Client: The target is a NIPSNAP domain-containing protein from Pseudonocardiaceae.

Target sequence: MTEPWLLETRVFKLKPGTRAEFDRISREGTIPLMRRIGITVLAFGPSPLDEDEWHLVRAFPGVDERVRLAGSLYEQPEWAEFDGPVGEMMADYSTALVPVPESTVKLLSEPGAFA

Starting antibody Fv, with heavy (HC) and light (LC) chains each numbered sequentially: VH: QVQLVQSGAEVKKPGASVKVSCKASGYTLWNVAYNWVRQAPRQGLEWMGMINLRSGETRYAQKFKDRVTMTRDTSTSTVYMELSSLRSEDTAVYYCARVWSEDVEYILAYWGQGTLVTVSS VL: DIVMTQTPLSLSVTPGQPASISCRSSESLVDSLGQRYLYWYLHKPGQPPQLLIYLVSNRASGVPDRFSGSGSGTDFTLKISRVEAEDVGVYYCMQSRQFPFTFGGGTKVEIK

Here is the predicted structure of the unmutated complex.
Amino acid sequence: MTEPWLLETRVFKLKPGTRAEFDRISREGTIPLMRRIGITVLAFGPSPLDEDEWHLVRAFPGVDERVRLAGSLYEQPEWAEFDGPVGEMMADYSTALVPVPESTVKLLSEPGAFA
Amino acid sequence: QVQLVQSGAEVKKPGASVKVSCKASGYTLWNVAYNWVRQAPRQGLEWMGMINLRSGETRYAQKFKDRVTMTRDTSTSTVYMELSSLRSEDTAVYYCARVWSEDVEYILAYWGQGTLVTVSS
Amino acid sequence: DIVMTQTPLSLSVTPGQPASISCRSSESLVDSLGQRYLYWYLHKPGQPPQLLIYLVSNRASGVPDRFSGSGSGTDFTLKISRVEAEDVGVYYCMQSRQFPFTFGGGTKVEIK
């Protein structure tokens, strides 16, 4: 039985003037932390057409694994330095989960799959 | 490292109200739900309701809907549960519990120390 | 409301022996995506409840591997492969498939 992966698309709406710092903290801190604990991060960064919008695309090998990894991220000691700043910069966000075959995740993991 | 610290024990008369606080410390995700669960003497655990810290959105168990109010103060990461029209059967230890993370909304991973509320004449 | 029925009500165990606790729900705890909304908590004397198992079979952080969970849509089991003195307390199953969240009646585990 083939169990689908979950492609997670998250769109952040940031408070005015905070996107550059949010992007820096993400590139230098939160994204490396996600990858270190085994989260597949496919894409992230400032979105075109809206100066306050930032996106994150991740993939998980099923519901149980997404739950485990999501919970463990915030329990990492390093998260303590990100919690405050990240919370202050966010105005809102939305999340969509799309079931996909693993082959889709592998394709999207190739260098150059995203600009 | 997440800690939930609740207000102290209370003694109340029938017909009074009680308001219990629960302050979060450690990493405190801004978009997480806090749940209230009580245990009466020699009884099991009973879920009363939940409040989302950021939005203030609430959901109450039908049994308590007309008597419970949950509120929050985002600046202090504190949630409150107020139970009115107290009866002797409301004597219980009241727990607050936080979900594990914003991505896993119903796993009650972190619990406060509990607050004993005694309702007696 | 979903009714959660635990058996046995109490369990007296010789140290080092296995223990098994059953939990049954009045309705399926499985959603359309296959996620199963069943949890186990331990309530030790003088402490708040502690999460042991989430989503039927996953151990929470710091929970020893002697604890394991299994189950189906309505029938669930918590096993302790070798009961130790620190395992004494009341065990509760809980469901979050629908509001209100409901707990089983509890199973008291003691050392004999």

Consultant: Every structure and binding outcome here is predicted rather than measured.

Client: The first mutant is HC A109->K, at a CDR-H3 alanine with no steady target contact. Any binding benefit?

Consultant: Yes, a predicted benefit, and it is carried forward. The lysine only grazes target E75, while HC W30 gains contact with target A91, and LC L55 and LC N58 with target D64. A positive charge near the glutamate may help.

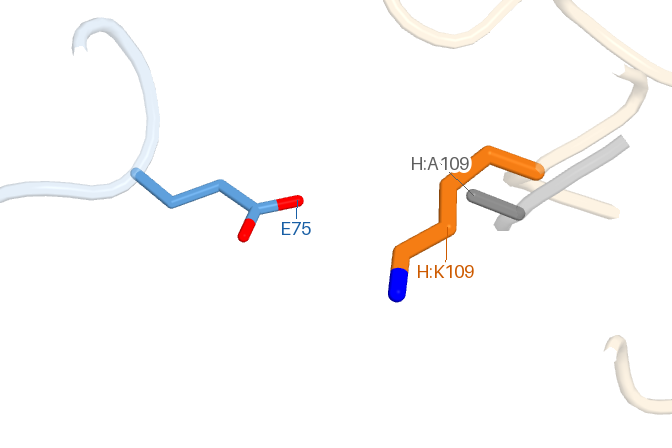
HC A109->K beside target E75, with the old side chain gray, the new one orange and target residues blue. Dashes in these pictures mark polar contacts in a single prediction; the description keeps to bonds found in a majority of the models.

Client: HC L29 rests on target Y74, LC Q35 on target V63, and HC W100 on target V67, G71 and E75, hydrogen-bonding to the last two. Is HC L29->V with HC W100->L and LC Q35->L an upgrade or a downgrade?

Consultant: A large predicted downgrade. HC V29 and LC L35 keep their partners, but HC L100 retains only target G71, and HC Y110 loses its hydrogen bond to target E75. Leucine lacks tryptophan's broad ring and NH donor, a plausible cause, though the other substitutions may contribute.

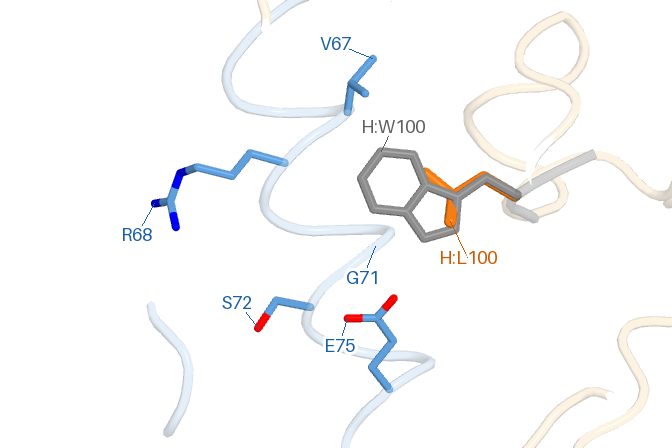
HC W100->L with target V67, R68, G71, S72 and E75.

Client: HC D103 forms salt bridges with target R10, R58 and R66, HC I107 grazes target V67, and HC G26 has no steady partner. Tell me whether HC G26->A, HC D103->E and HC I107->W together leave binding better or worse than the best design so far.

Consultant: Far worse in the prediction, with no reliable bound arrangement to inspect. The longer acid or the bulky tryptophan might fit poorly, but that is conjecture.

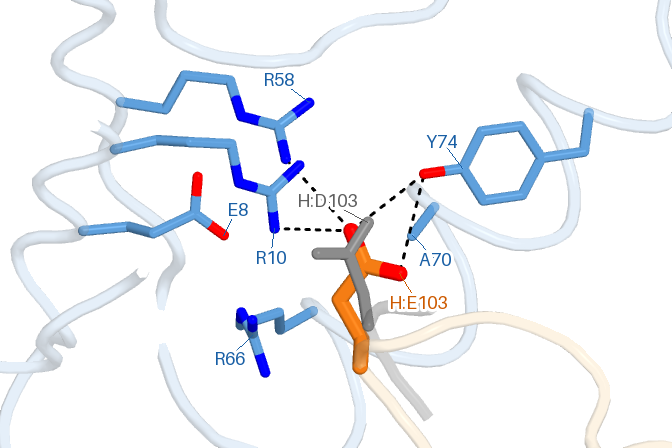
HC D103->E with target E8, R10, R58, R66, A70 and Y74.

Client: LC L33 skims target V63 and P99, framework residue LC Y54 lies against target V67, and LC L55 meets target D64 and V67. Any benefit from LC L33->Y, LC Y54->L and LC L55->V?

Consultant: None. The set is a large predicted liability. LC Y33 settles on target P99 and LC V55 keeps both partners, but LC L54 hardly reaches target V67. Losing aromatic cover over that valine is a likely factor, though this mutant doesn't isolate it.

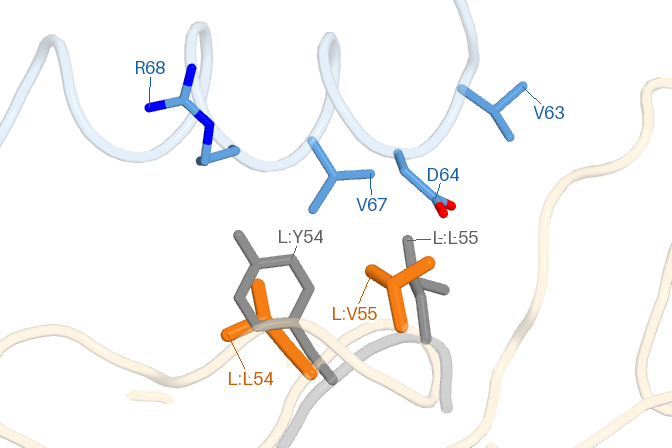
LC L55->V and LC Y54->L with target V63, D64, V67 and R68.

Client: HC Y27 touches target Y74 and E75, HC D103 pairs with the three target arginines, and LC L55 touches target D64 and V67. Is combining HC Y27->N, HC D103->W and LC L55->D an upgrade or a downgrade?

Consultant: A steep computed downgrade, and the binder cannot be placed with confidence. Lost ring packing, crowding near the arginines and a new acid beside target D64 are all possible causes.

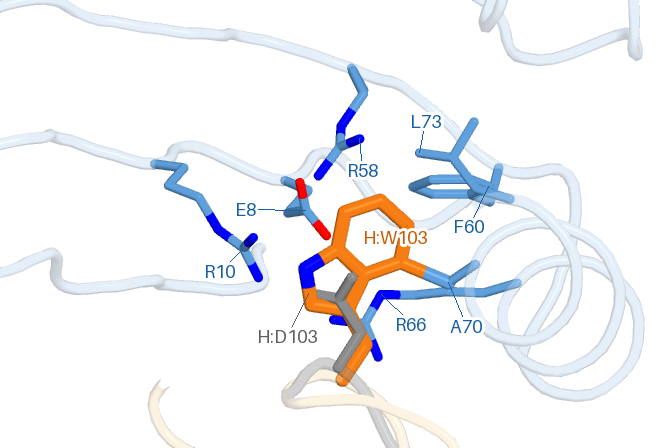
HC D103->W with target E8, R10, R58, F60, R66, A70 and L73.

Client: HC N52, in CDR-H2, makes no steady target contact. Does HC N52->R leave binding better or worse?

Consultant: Better, as modelled, so it joins HC K109. The arginine has no steady partner either. Elsewhere, the HC L29 backbone gains a hydrogen bond to target D83 and HC Y106 meets target V67, while HC E102 loses its bond to target Y74 and HC D103 its bridge to target R58. The effect may be indirect; the contacts don't clearly explain it.

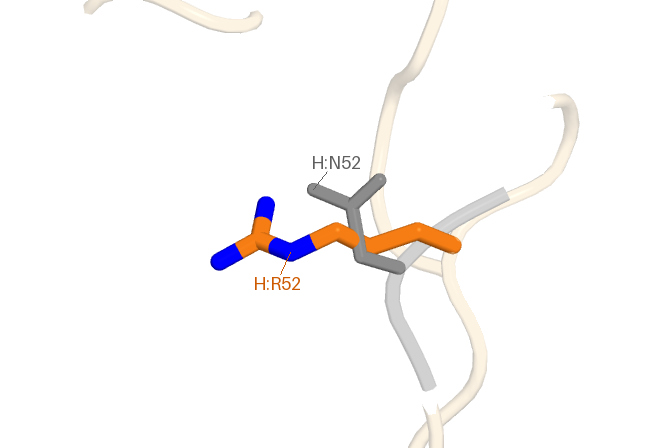
HC N52->R, with no target residue close enough to draw.

Client: HC V104, in CDR-H3, sits against target V67. Any benefit from HC V104->S?

Consultant: No benefit and no harm are predicted, so valine stays. Serine only brushes target V67, and HC Y106 loses that contact, but HC W100 gains packing against target R68 and E75, which may compensate.

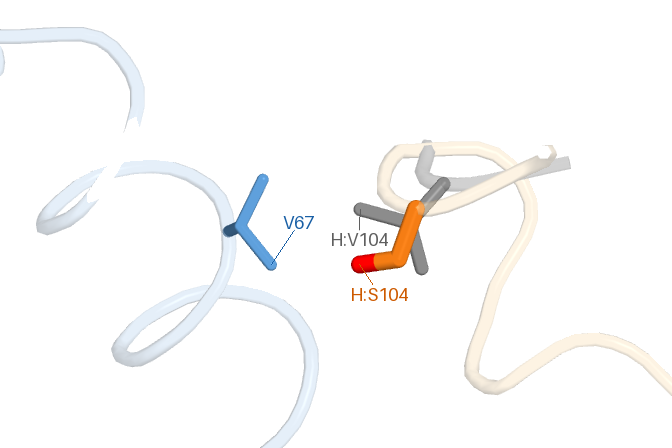
HC V104->S with target V67.

Client: LC Q35, in CDR-L1, leans on target V63. Is LC Q35->P an upgrade or a downgrade?

Consultant: Neither; it is a predicted sideways move and isn't kept. Proline still meets target V63, suggesting that this contact doesn't need glutamine's amide.

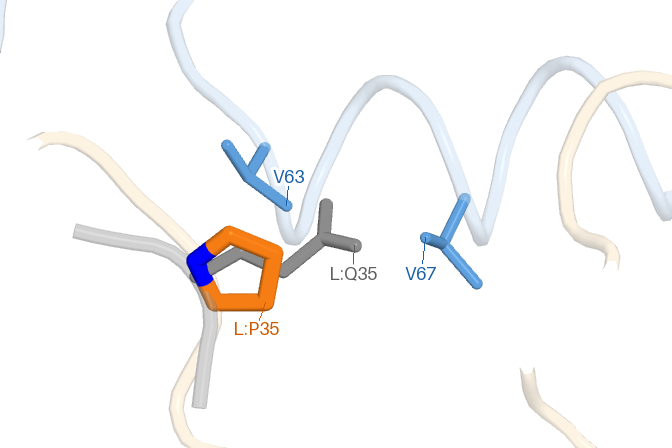
LC Q35->P with target V63 and V67.

Client: HC Y27 now touches target Y74, E75 and D83, and HC V104 touches target V67. HC D103 bridges to target R10 and contacts target A70 and Y74, but lies near the acidic target E8. Do HC Y27->H, HC D103->T and HC V104->A leave binding better or worse?

Consultant: Better by prediction, and all three are carried forward. HC H27 keeps target Y74 and D83, HC T103 fits against target R66 and A70, and HC A104 grazes target V67. HC E102 takes over the salt bridge to target R10, letting go of target Y93. Threonine may ease repulsion from target E8 while its neighbor preserves the charge pair, but no single substitution can take the credit.

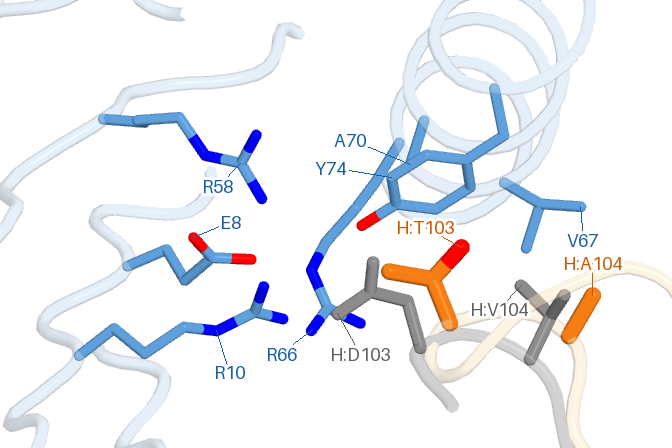
HC D103->T and HC V104->A with target E8, R10, R58, R66, V67, A70 and Y74.

Client: HC W30, in CDR-H1, covers target G87 and M90 through Y93, and hydrogen-bonds to the target M90 backbone. Any benefit from HC W30->F?

Consultant: No computed benefit, and no harm; tryptophan stays. Phenylalanine gives up that bond and target G87 but covers the rest, while HC R54 gains a bond to the target G87 backbone. A smaller aromatic ring seems sufficient.

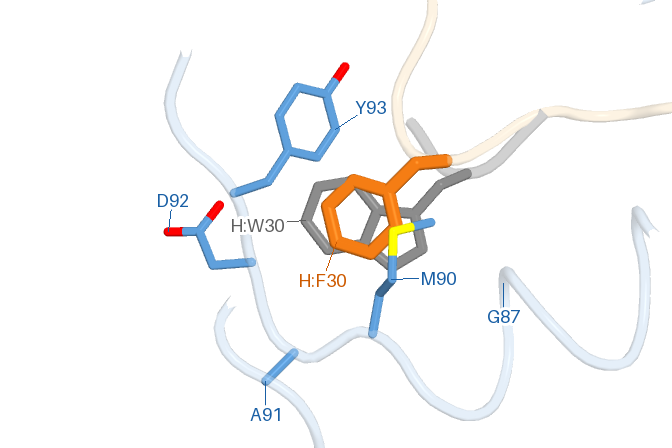
HC W30->F with target G87, M90, A91, D92 and Y93.

Client: HC G26 skims target D83, HC W100 lies on target V67 and G71 and bonds to target E75, and LC N58 hydrogen-bonds to target D64. Is HC G26->K with HC W100->L and LC N58->H an upgrade or a downgrade?

Consultant: A large modelled downgrade, and the binder shifts position. HC K26 only skims target D83, HC L100 keeps just target G71, and LC H58 makes glancing contacts without the hydrogen bond. HC H27 and HC T28 also lose their hold on target D83. Suspicion again falls on removing the tryptophan, though again other substitutions accompany it.

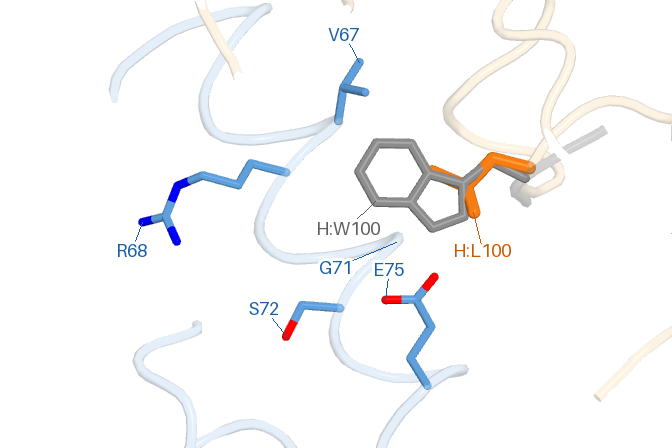
HC W100->L with target V67, R68, G71, S72 and E75.

Client: HC Y110 hydrogen-bonds to target E75, LC Y54 covers target V67, and LC L55 meets target D64 and V67. Tell me whether HC Y110->V, LC Y54->V and LC L55->M leave binding better or worse.

Consultant: Far worse, as predicted. LC M55 keeps both partners, but neither valine makes steady target contact. They are probably too short to replace the tyrosines, and valine has no hydroxyl to offer target E75. Each substitution's share is unresolved.

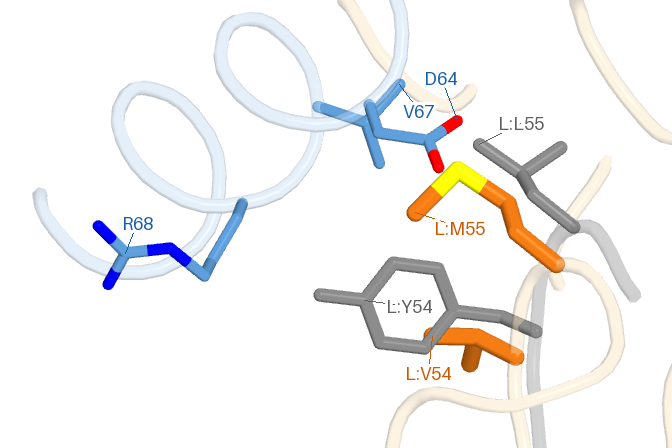
LC L55->M and LC Y54->V with target D64, V67 and R68.

Client: HC A104 hardly reaches target V67. Any benefit from HC A104->W?

Consultant: Yes, a predicted benefit, making this the best design so far. Tryptophan spans target V63 and V67, and HC W100 gains target R68, although LC L55 loses target V67. Small side chains seem tolerated here, but a broad ring probably buries more of the helix's hydrophobic face.

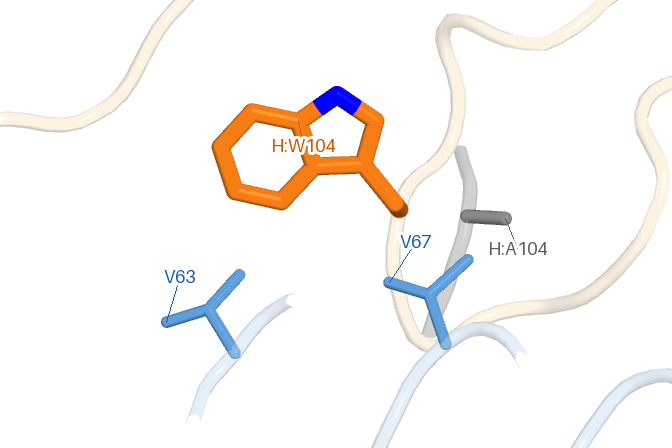
HC A104->W with target V63 and V67.

Client: HC H27, in CDR-H1, nestles against target Y74, W79 and D83 and bonds to the target Y74 backbone. Is HC H27->E an upgrade or a downgrade?

Consultant: A predicted downgrade. Glutamate keeps only target D83, placing two negative charges together, and the HC T28 and HC L29 backbones lose their bonds to that aspartate. Repulsion and lost ring packing likely loosen the loop.

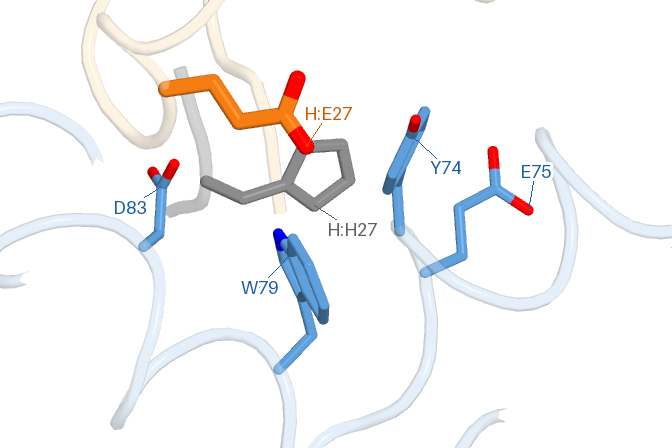
HC H27->E with target Y74, E75, W79 and D83.

Client: HC S101, in CDR-H3, touches target Y74. Does HC S101->M leave binding better or worse than the best design so far?

Consultant: Far worse in the model, even though methionine reaches target V67, A70, G71 and Y74. Its neighbors gain some contacts, but HC H27 loses packing with target W79, HC W100 with target R68, and HC E102 with target R10. The longer side chain may wedge against the helix and disturb the fit around it.

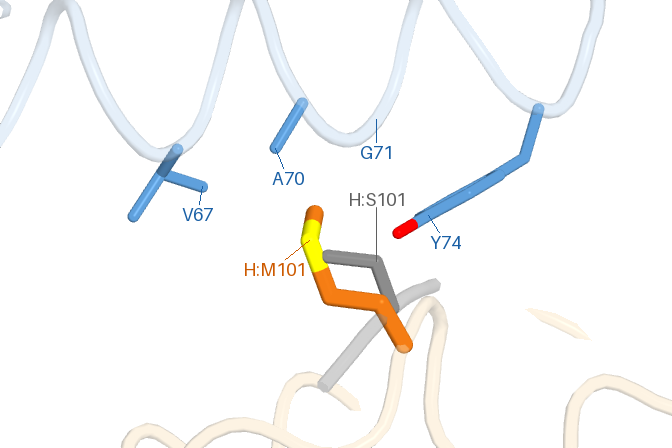
HC S101->M with target V67, A70, G71 and Y74.

Client: LC Y54 rests on target V67. Any benefit from LC Y54->A alone?

Consultant: None. It's a large predicted liability. Alanine makes no steady contact, and HC W100 loses target R68; a new bond from LC S61 to target E75 doesn't make up the difference. The tyrosine probably both covers the valine and supports the neighboring interface, consistent with the mutants carrying leucine or valine here.

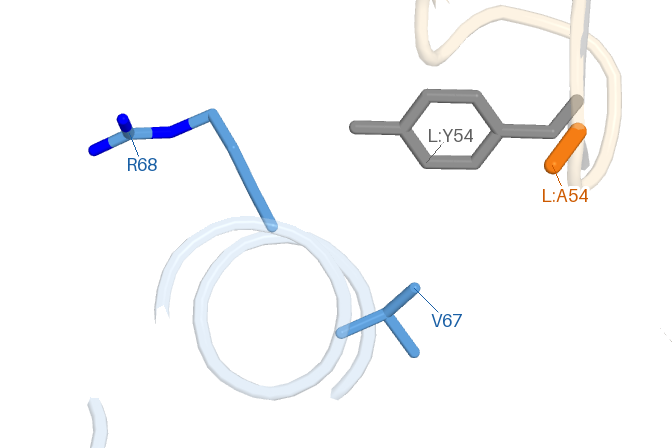
LC Y54->A with target V67 and R68.

Client: Which design is best overall?

Consultant: The one carrying HC Y27->H, HC N52->R, HC D103->T, HC V104->W and HC A109->K relative to the start. It is predicted to bind far better than the starting design, with a confidently modelled interface.

Final sequence: VH: QVQLVQSGAEVKKPGASVKVSCKASGHTLWNVAYNWVRQAPRQGLEWMGMIRLRSGETRYAQKFKDRVTMTRDTSTSTVYMELSSLRSEDTAVYYCARVWSETWEYILKYWGQGTLVTVSS VL: DIVMTQTPLSLSVTPGQPASISCRSSESLVDSLGQRYLYWYLHKPGQPPQLLIYLVSNRASGVPDRFSGSGSGTDFTLKISRVEAEDVGVYYCMQSRQFPFTFGGGTKVEIK

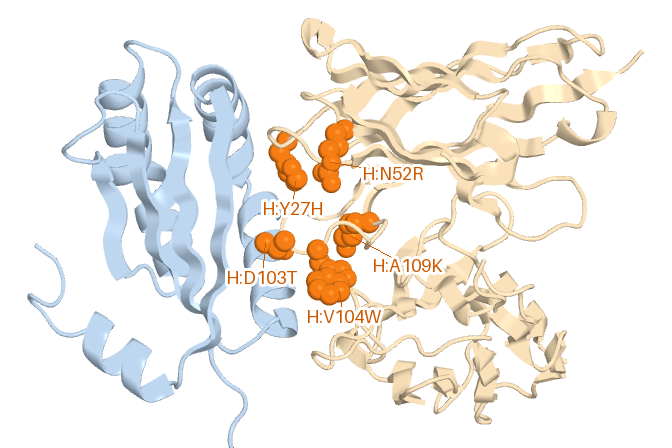
The whole final complex, with the target pale blue, the binder pale orange and side chains that differ from the start as orange spheres.

Client: What does this target want from a binder?

Consultant: The predictions favor aromatic cover along the target's helical surface from V63 to E75. Single substitutions support tyrosine at LC 54 and tryptophan at HC 104, both over target V67. HC W100 and HC Y110 hydrogen-bond to target E75 and look worth keeping, though that evidence comes from combined substitutions. In CDR-H1, the models favor histidine at HC 27 against target Y74 and W79, backbone bonds to target D83, and either tryptophan or phenylalanine at HC 30 across target M90 to Y93.

They also favor a small residue at HC 101 and positive side chains at HC 52 and HC 109, despite little direct contact from those two. The best design pairs HC E102 with target R10 and has a neutral threonine at HC 103. The predictions argue against an acid at HC 27, smaller aliphatic residues in place of the rings over target V67 and E75, and bulk at HC 101, even when it adds contacts.